Substitutions in an antibody Fv modelled against a Pseudomonas DUF6957 protein

The starting design is an antibody Fv of 223 residues, set against a DUF6957 domain-containing protein from Pseudomonas, or possibly one domain of it. All structures and binding effects here are inferred by computation, and none has been observed.

Target: MAEWVWLDLEAPDLVNDELASEGKQPVMLLVFQVLFDSSTSSKAHWFRTTPLIEFSDGMFFQTENKLYVLVGHGRRKSMSLSAVIRLF

Starting design: VH: QVQLQESGPGLVAPSQSLSITCTVSGFSLSSYFVNWVRQPPGKGLEWLGMIAFWGGTLYNSALKSRLSISKDNSKSQVFLKMNSLHTDDTARYYCARIVNGVLAYWGQGTTLTVSS VL: DIVLTQSPASLSASVGETVTITCRASGNIDRYLAWYQQKQGKSPQLLVYYADNLADGVPSRFSGSGSGTQYSLKINSLQPEDFGSYYCQHDDHTPYTFGGGTKLEIK

In silico complex, binder last:
Amino acid sequence: MAEWVWLDLEAPDLVNDELASEGKQPVMLLVFQVLFDSSTSSKAHWFRTTPLIEFSDGMFFQTENKLYVLVGHGRRKSMSLSAVIRLF
Amino acid sequence: QVQLQESGPGLVAPSQSLSITCTVSGFSLSSYFVNWVRQPPGKGLEWLGMIAFWGGTLYNSALKSRLSISKDNSKSQVFLKMNSLHTDDTARYYCARIVNGVLAYWGQGTTLTVSS
Amino acid sequence: DIVLTQSPASLSASVGETVTITCRASGNIDRYLAWYQQKQGKSPQLLVYYADNLADGVPSRFSGSGSGTQYSLKINSLQPEDFGSYYCQHDDHTPYTFGGGTKLEIK
């Protein structure tokens, strides 16, 4: 994993309550991904995860479908739901 | 190609419930937000709500008590339910996909008539 | 909730004319305003986002402008396919809301 951002989601109470009922937290990762096979594209993109279920041992970011291993020092940001929607 | 298609009952009696299905193709519901918008005959657009890629929902404040949005990612379907229908709910109902915060892809819409 | 007030509610114009439609927000929406076109019997289609960015495939005769609470859509040199209804919509924060619409008719 090249570069990552720990994203705290500032979501409405209803969204936060729904996440909590599924054992999820209003947190996701943004992961910077460079497309090395796309020599005609100059664009890099951010991959985003689904919401956090559990973070353990300072490095294991467990989501519903995948486990991400965080390496190095990432960044941490808060974003409103509206700002997150604009990333898509 | 990104496509959204709504299907629903067409005609429903007052006080009954509405269920409309949005079937999507060309993208994954696990990666994008989907919105619902309606338009009464001869009138403007009204935002009803959205479902996030992770399943979180948000609704129009005035309709919140009667609306429910859900989805099934494996079937590529989003569902709109509305209870306690009245004739003012007669409208064309659309689903739409967000791109960069805006409603870039729209279905053709499906007409609901609420009548005795 | 933000109320969007569009003006005018209806407008008659001839092919080749230039028209401007306005959208006033009841509070600051920080340029998070989109414009949609809806032709008779069709779904809405995105024209402009973030106040002044044209969506892909939209002719350059369309332009958006504005900031804060005041926004405009300008259509230069009207074409027959431009007649229909136009809606503004904000995406600054939920709930999203639409303006009441402007019906553009051929004179």

Binder residues carry H: for the heavy chain or L: for the light chain, and unprefixed residues belong to the target. Numbering runs sequentially along each chain, not by an antibody scheme.

In CDR-H2, H:W54 lies against L9, L19, M28, P51 and L81, H:F53 rests on M28, T50 and F88, and H:T57 hydrogen-bonds to E18. The target's last helix presents I85 to H:F33, H:M50 and H:I98, and R86 to L:Y32. Backbone hydrogen bonds link H:S31 to R48, H:N100 to the terminal F88, L:D91 to R86, and L:D92 to S82 and R86. This is the initial working design, the one each new design is built from and compared with until a better one replaces it.

L:D91→K with L:D92→Y may render the binder less potent at binding the target. Both CDR-L3 aspartates hydrogen-bond to R86 through backbone, and the new design has no reliable pose. Trading two acids for a base and a bulky ring beside an arginine is plausibly unfavorable, though the two effects cannot be separated.

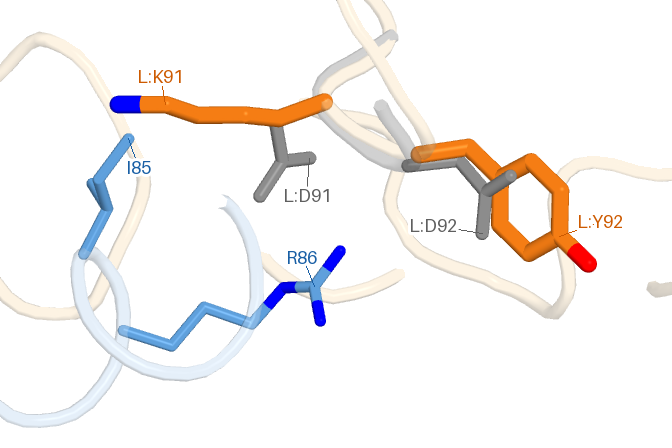
L:D91→K and L:D92→Y near I85 and R86, laid onto the earlier pose, with old side chains gray, new ones orange and target residues blue. Dashes in these pictures mark polar contacts in a single prediction; the description keeps to bonds found in a majority of the models.

H:G55→P with L:Y96→R makes predicted binding little different. H:P55 grazes E18, where the glycine had no steady contact, and L:R96 exchanges the tyrosine's faint touch on I85 for a hydrogen bond to the F88 backbone. The pose also changes, so this bond belongs to a different arrangement and is not simply added to the old one. The pair is set aside.

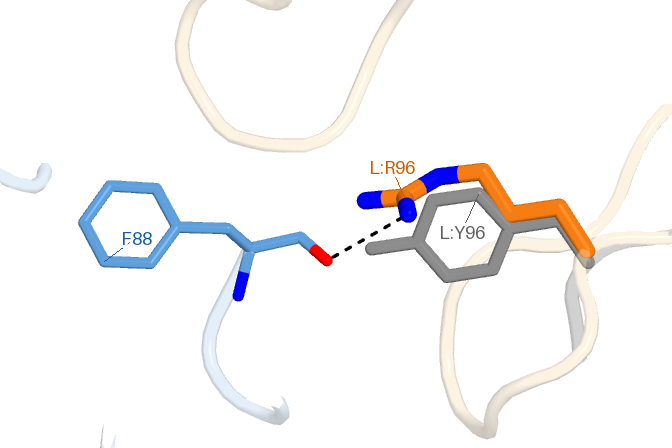
L:Y96→R beside F88, with the old binder laid onto the new pose.

When H:W54→G, H:N100→V and L:T94→K are introduced, modelled binding is weakened. No dependable pose emerges. Glycine removes the indole that covers the hydrophobic patch around L9, L19 and M28, which is a likely cost. However, the residues that bond to F88 and brush S82 change too, so the tryptophan's share is unknown.

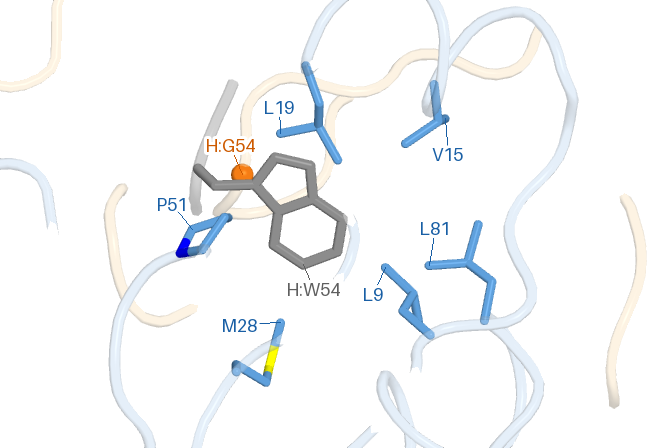
H:W54→G laid onto the earlier pose, with L9, V15, L19, M28, P51 and L81.

Introducing H:F53→M, L:Y32→F and L:D92→E is expected to lower binding. Each looks mild, but together they remove the ring on M28, T50 and F88, take the hydroxyl from the ring on R86, and lengthen an acid near S82. The placement of the binder becomes uncertain, and no single cause can be identified.

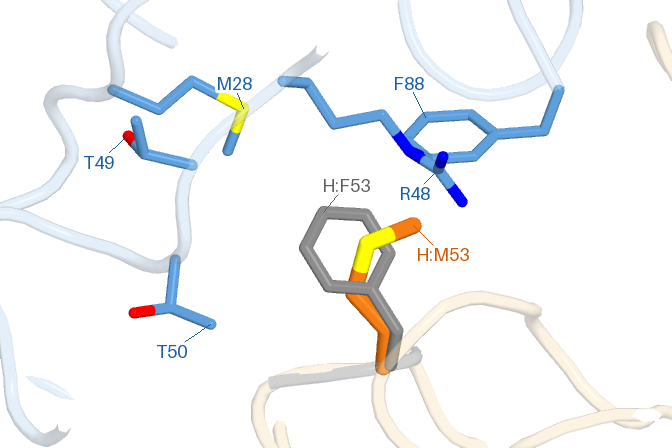
H:F53→M laid onto the earlier pose, with M28, R48, T49, T50 and F88.

Once H:M50→Y, H:V99→W and L:H93→Y are made, the predicted interaction is undermined. The methionine sits on I85, while the valine and histidine only skim F88 and S82. Three larger aromatics may crowd this end of the target, but there is no trustworthy pose to confirm it.

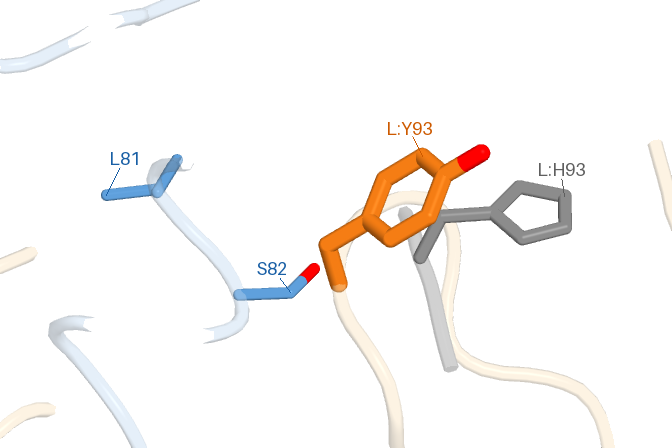
L:H93→Y laid onto the earlier pose, near L81 and S82.

H:N100→R may leave the binder about equally potent. The asparagine holds F88 by a bond between the two backbones, which another side chain could in principle keep. The arginine design's pose is too uncertain to show whether it does, and it is not adopted.

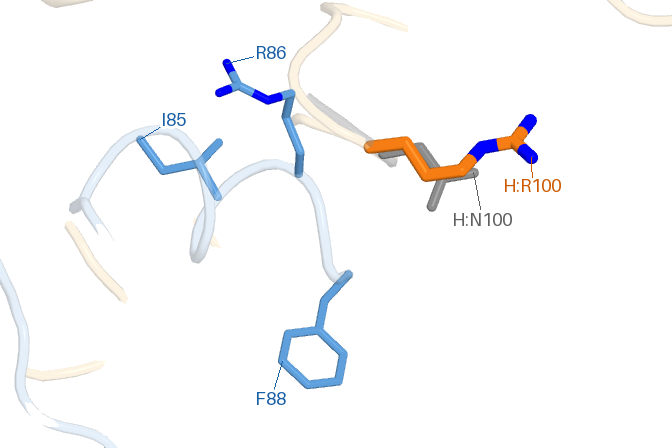
H:N100→R with I85, R86 and F88.

L:D91→H makes computed binding essentially no different. Histidine retains the backbone hydrogen bond to R86, while neighboring L:D92 loses its bond to S82. A negative charge at L:91 therefore seems dispensable in this setting. The working design keeps the aspartate.

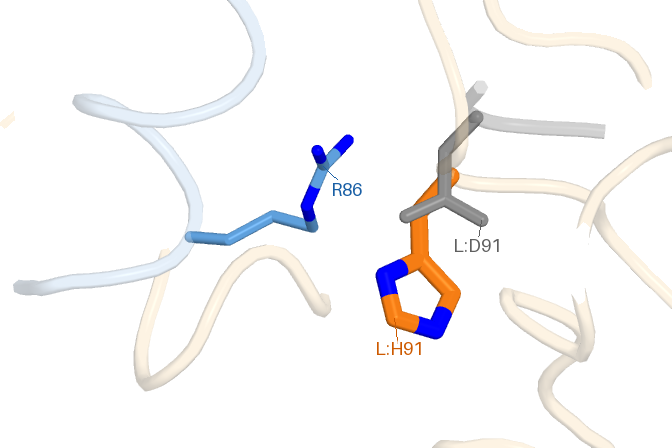
L:D91→H beside R86.

When H:S31→D, L:Y32→E and L:D92→T are introduced, predicted binding is weakened. The first two put acids where the binder meets R48 and R86, which looks complementary. Yet the design also gives up the ring against R86 and the aspartate at L:92, and it finds no convincing pose. Matching charges on paper does not appear to be enough.

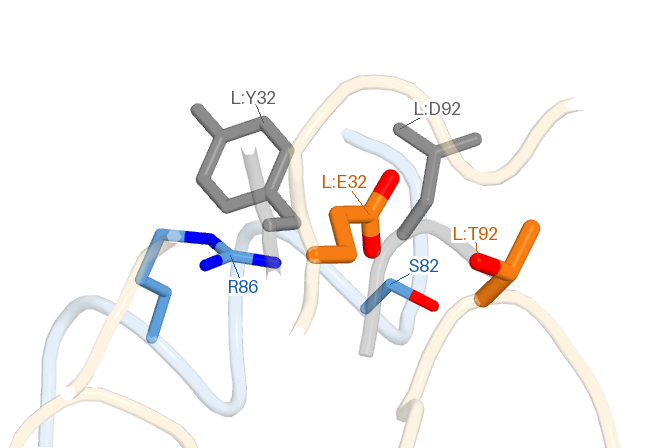
L:Y32→E and L:D92→T with S82 and R86.

Introducing H:F53→Y is predicted to raise binding greatly. The ring's contacts shift from M28, T50 and F88 to R48, T49 and T50, and it gains a hydrogen bond to the T49 backbone. H:W54 now reaches T50 as well. The only chemical addition is a hydroxyl, which probably anchors the ring to the target's main chain while preserving aromatic packing. This becomes the working design.

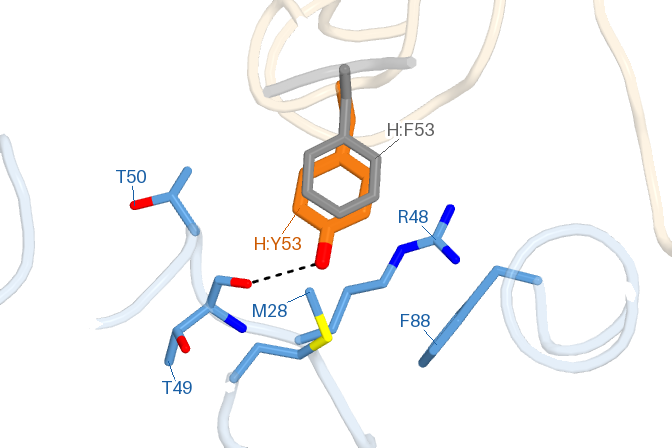
H:F53→Y with M28, R48, T49, T50 and F88.

Once L:Y32→W is made, the modelled interaction is severely undermined. The CDR-L1 tyrosine lies against R86, and tryptophan leaves no reliable pose. Indoles often stack well on arginine, so the loss suggests that this site needs the tyrosine's particular size or its hydroxyl.

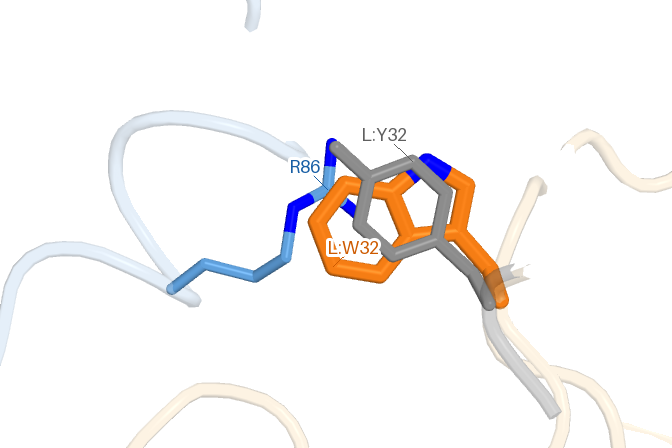
L:Y32→W laid onto the earlier pose, beside R86.

H:M50→I with H:Y53→L may render the binder far less potent. Leucine can supply neither the ring along R48 to T50 nor the hydrogen bond to T49, and isoleucine puts a shorter, branched side chain where methionine meets I85. The pose is unresolved. Losing the tyrosine is a likely contributor, although the isoleucine may also matter.

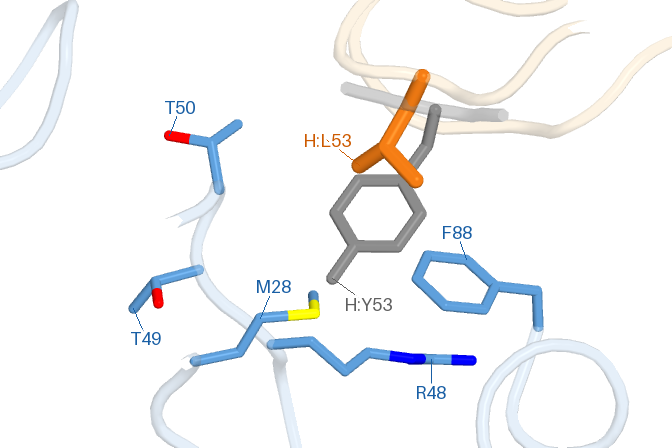
H:Y53→L with M28, R48, T49, T50 and F88.

H:G101→L makes predicted binding much weaker. This CDR-H3 glycine only just reaches I85 and R86, and with leucine the binder cannot be placed with confidence. The position may lack room for a side chain, or the loop may need a backbone shape that glycine adopts most easily.

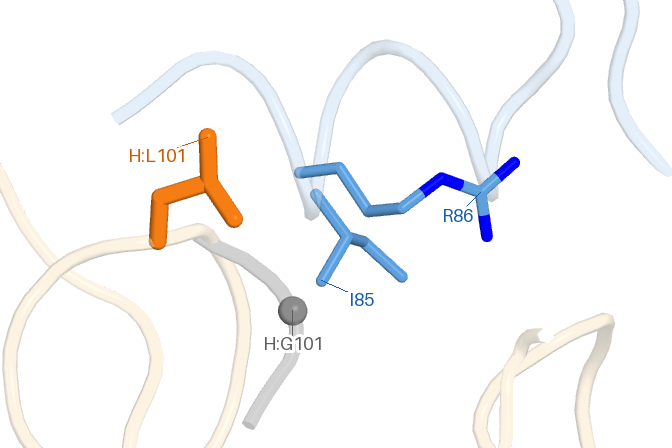
H:G101→L laid onto the earlier pose, with I85 and R86.

When L:H93→Y is introduced alone, computed binding is sharply weakened. The histidine's slight contact with S82 becomes a backbone hydrogen bond, and L:D92 gains a salt bridge with R86. Both look favorable, so the contacts do not explain the loss. The histidine stays.

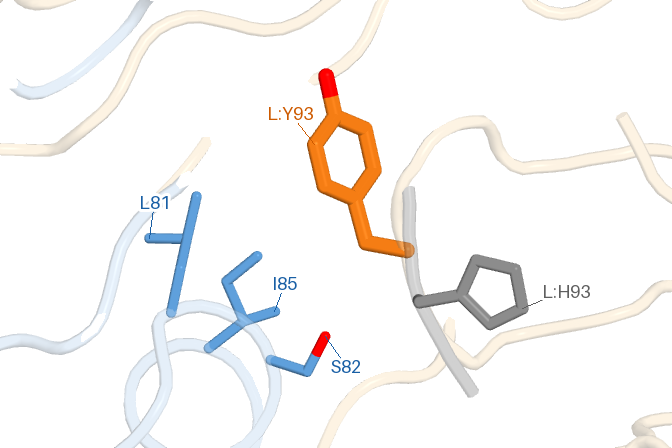
L:H93→Y with L81, S82 and I85.

Introducing H:Y32→V and H:N100→R is expected to raise binding. H:R100 keeps the backbone bond with F88 and also packs against that residue, as arginine's long side chain suits an aromatic partner. H:V32 still brushes R48 but no longer F88. H:G101 gains a backbone-to-backbone bond with I85, and H:T57 recovers a hydrogen bond to E18. The arginine alone was neutral in the starting design, so the gain may depend on the valine or on H:Y53. Both substitutions enter the working design.

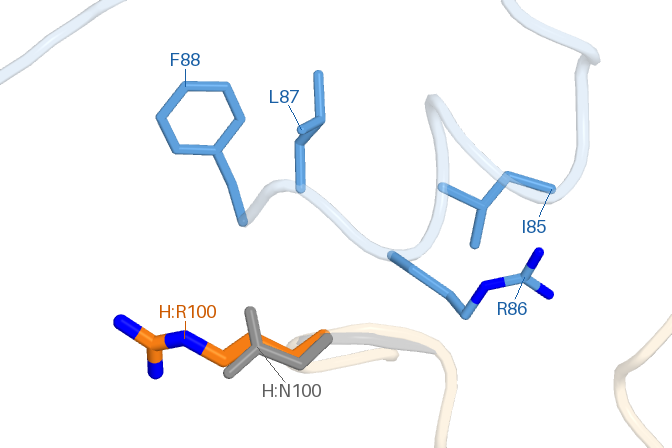
H:N100→R with I85, R86, L87 and F88.

Once L:D91→L and L:T94→N are made, the predicted interaction is badly undermined. Leucine keeps the backbone bond to R86 but loses the salt bridge that the aspartate makes in this working design. L:N94 only grazes S82, where threonine also skimmed P12 and L81. L:Y96 gains contacts with S82 and I85, and H:W54 with L81, while H:T57 lets go of E18 and H:L58 of V15. Since histidine was tolerated at L:91, a nonpolar side chain beside R86 may matter more than the missing charge.

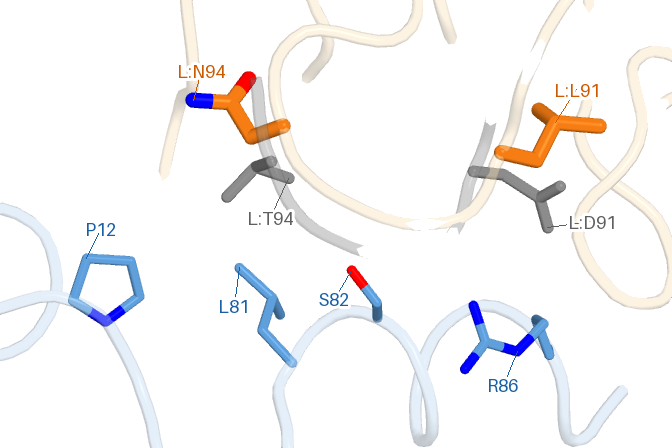
L:D91→L and L:T94→N with P12, L81, S82 and R86.

H:V34→I, H:A52→F and L:T94→N together may render the binder more potent. H:F52 reaches V15 and L81, a hydrophobic surface with which alanine had no steady contact, and L:N94 now hydrogen-bonds to S82. H:W54 adds packing on L19 and L:Y96 on I85, while H:I34, like the valine, has no lasting target contact. The credit cannot be divided, but the result shows that L:N94 can be accommodated and points suspicion in the preceding design toward L:L91. All three are carried forward.

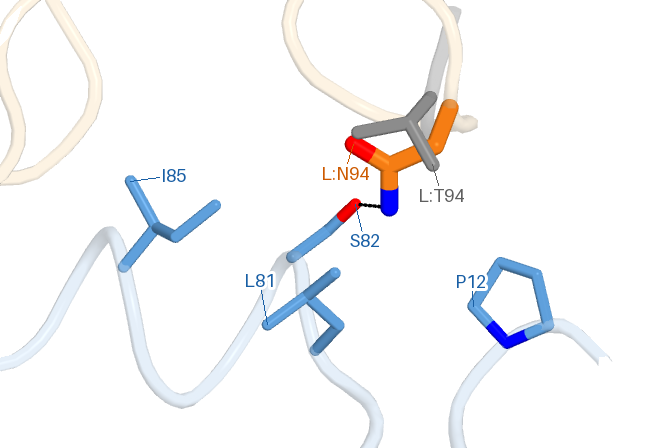
L:T94→N with P12, L81, S82 and I85.

L:D91→L with L:D92→N makes modelled binding weaker. The backbone bonds to R86 and S82 both survive, so the direct contacts offer no explanation. Removing two negative charges near R86 could be responsible, as could the leucine, which again appears in a weaker design. Both aspartates stay.

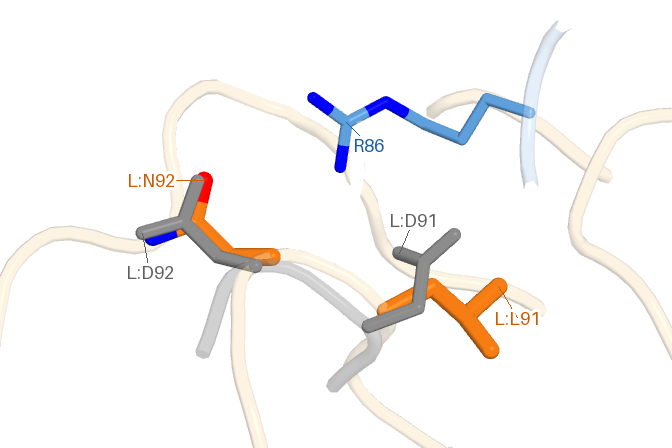
L:D91→L and L:D92→N beside R86.

When H:G101→Q and L:Y96→F are introduced, predicted binding is greatly weakened. Glutamine packs against R86 but loses the glycine's backbone bond with I85. Phenylalanine stays on I85 but lacks the hydroxyl to bond with S82. L:D91 gains a salt bridge to R86, while H:F33 leaves R48 and H:I98 leaves I85. Either substitution could be at fault, though the result agrees with the earlier sign that H:101 has little tolerance for a side chain.

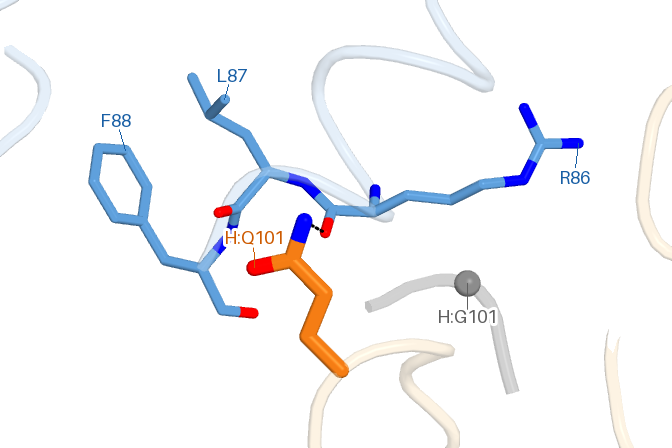
H:G101→Q with R86, L87 and F88, the old binder laid onto the new pose.

The best design overall carries H:Y32→V, H:V34→I, H:A52→F, H:F53→Y, H:N100→R and L:T94→N. It is predicted to bind far better than the starting design, and its interface is modelled with confidence.

Final design: VH: QVQLQESGPGLVAPSQSLSITCTVSGFSLSSVFINWVRQPPGKGLEWLGMIFYWGGTLYNSALKSRLSISKDNSKSQVFLKMNSLHTDDTARYYCARIVRGVLAYWGQGTTLTVSS VL: DIVLTQSPASLSASVGETVTITCRASGNIDRYLAWYQQKQGKSPQLLVYYADNLADGVPSRFSGSGSGTQYSLKINSLQPEDFGSYYCQHDDHNPYTFGGGTKLEIK

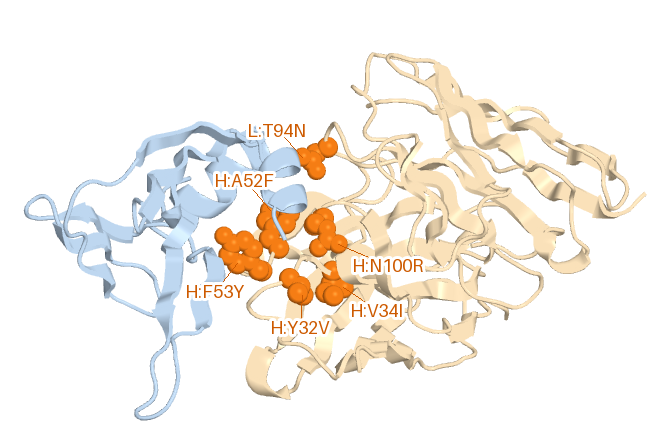
The whole final complex, with the target pale blue, the binder pale orange and side chains that differ from the start as orange spheres.

For this target, the predictions favor an aromatic CDR-H2. The clearest preference is tyrosine at H:53, lying along R48 to T50 and bonding to the T49 backbone. Beside it, H:W54 covers L9, L19, M28, T50 and P51, and H:F52 covers V15 and L81, although neither was tested alone. H:S31 and H:T57 add backbone bonds to R48 and E18.

At the target's C-terminal end, the predictions favor hydrophobic packing around I85 from H:F33, H:M50, H:I98 and L:Y96, with glycine at H:101 for a close backbone approach and arginine at H:100, alongside H:V32, to lie on F88. R86 is best served by tyrosine at L:32 and polar residues nearby, with the aspartates at L:91 and L:92 retained. S82 takes hydrogen bonds from L:N94, L:Y96 and, through backbone, L:D92.

The predictions argue against tryptophan at L:32, tyrosine at L:93 and a bulky residue at H:101. Less firmly, because they were only tried in combination, they disfavor leucine at L:91, replacing both CDR-L3 acids, and removing the rings at H:53 or H:54. A new hydrogen bond or salt bridge is not sufficient reason to keep a substitution, since several designs gain one and are still predicted to bind worse.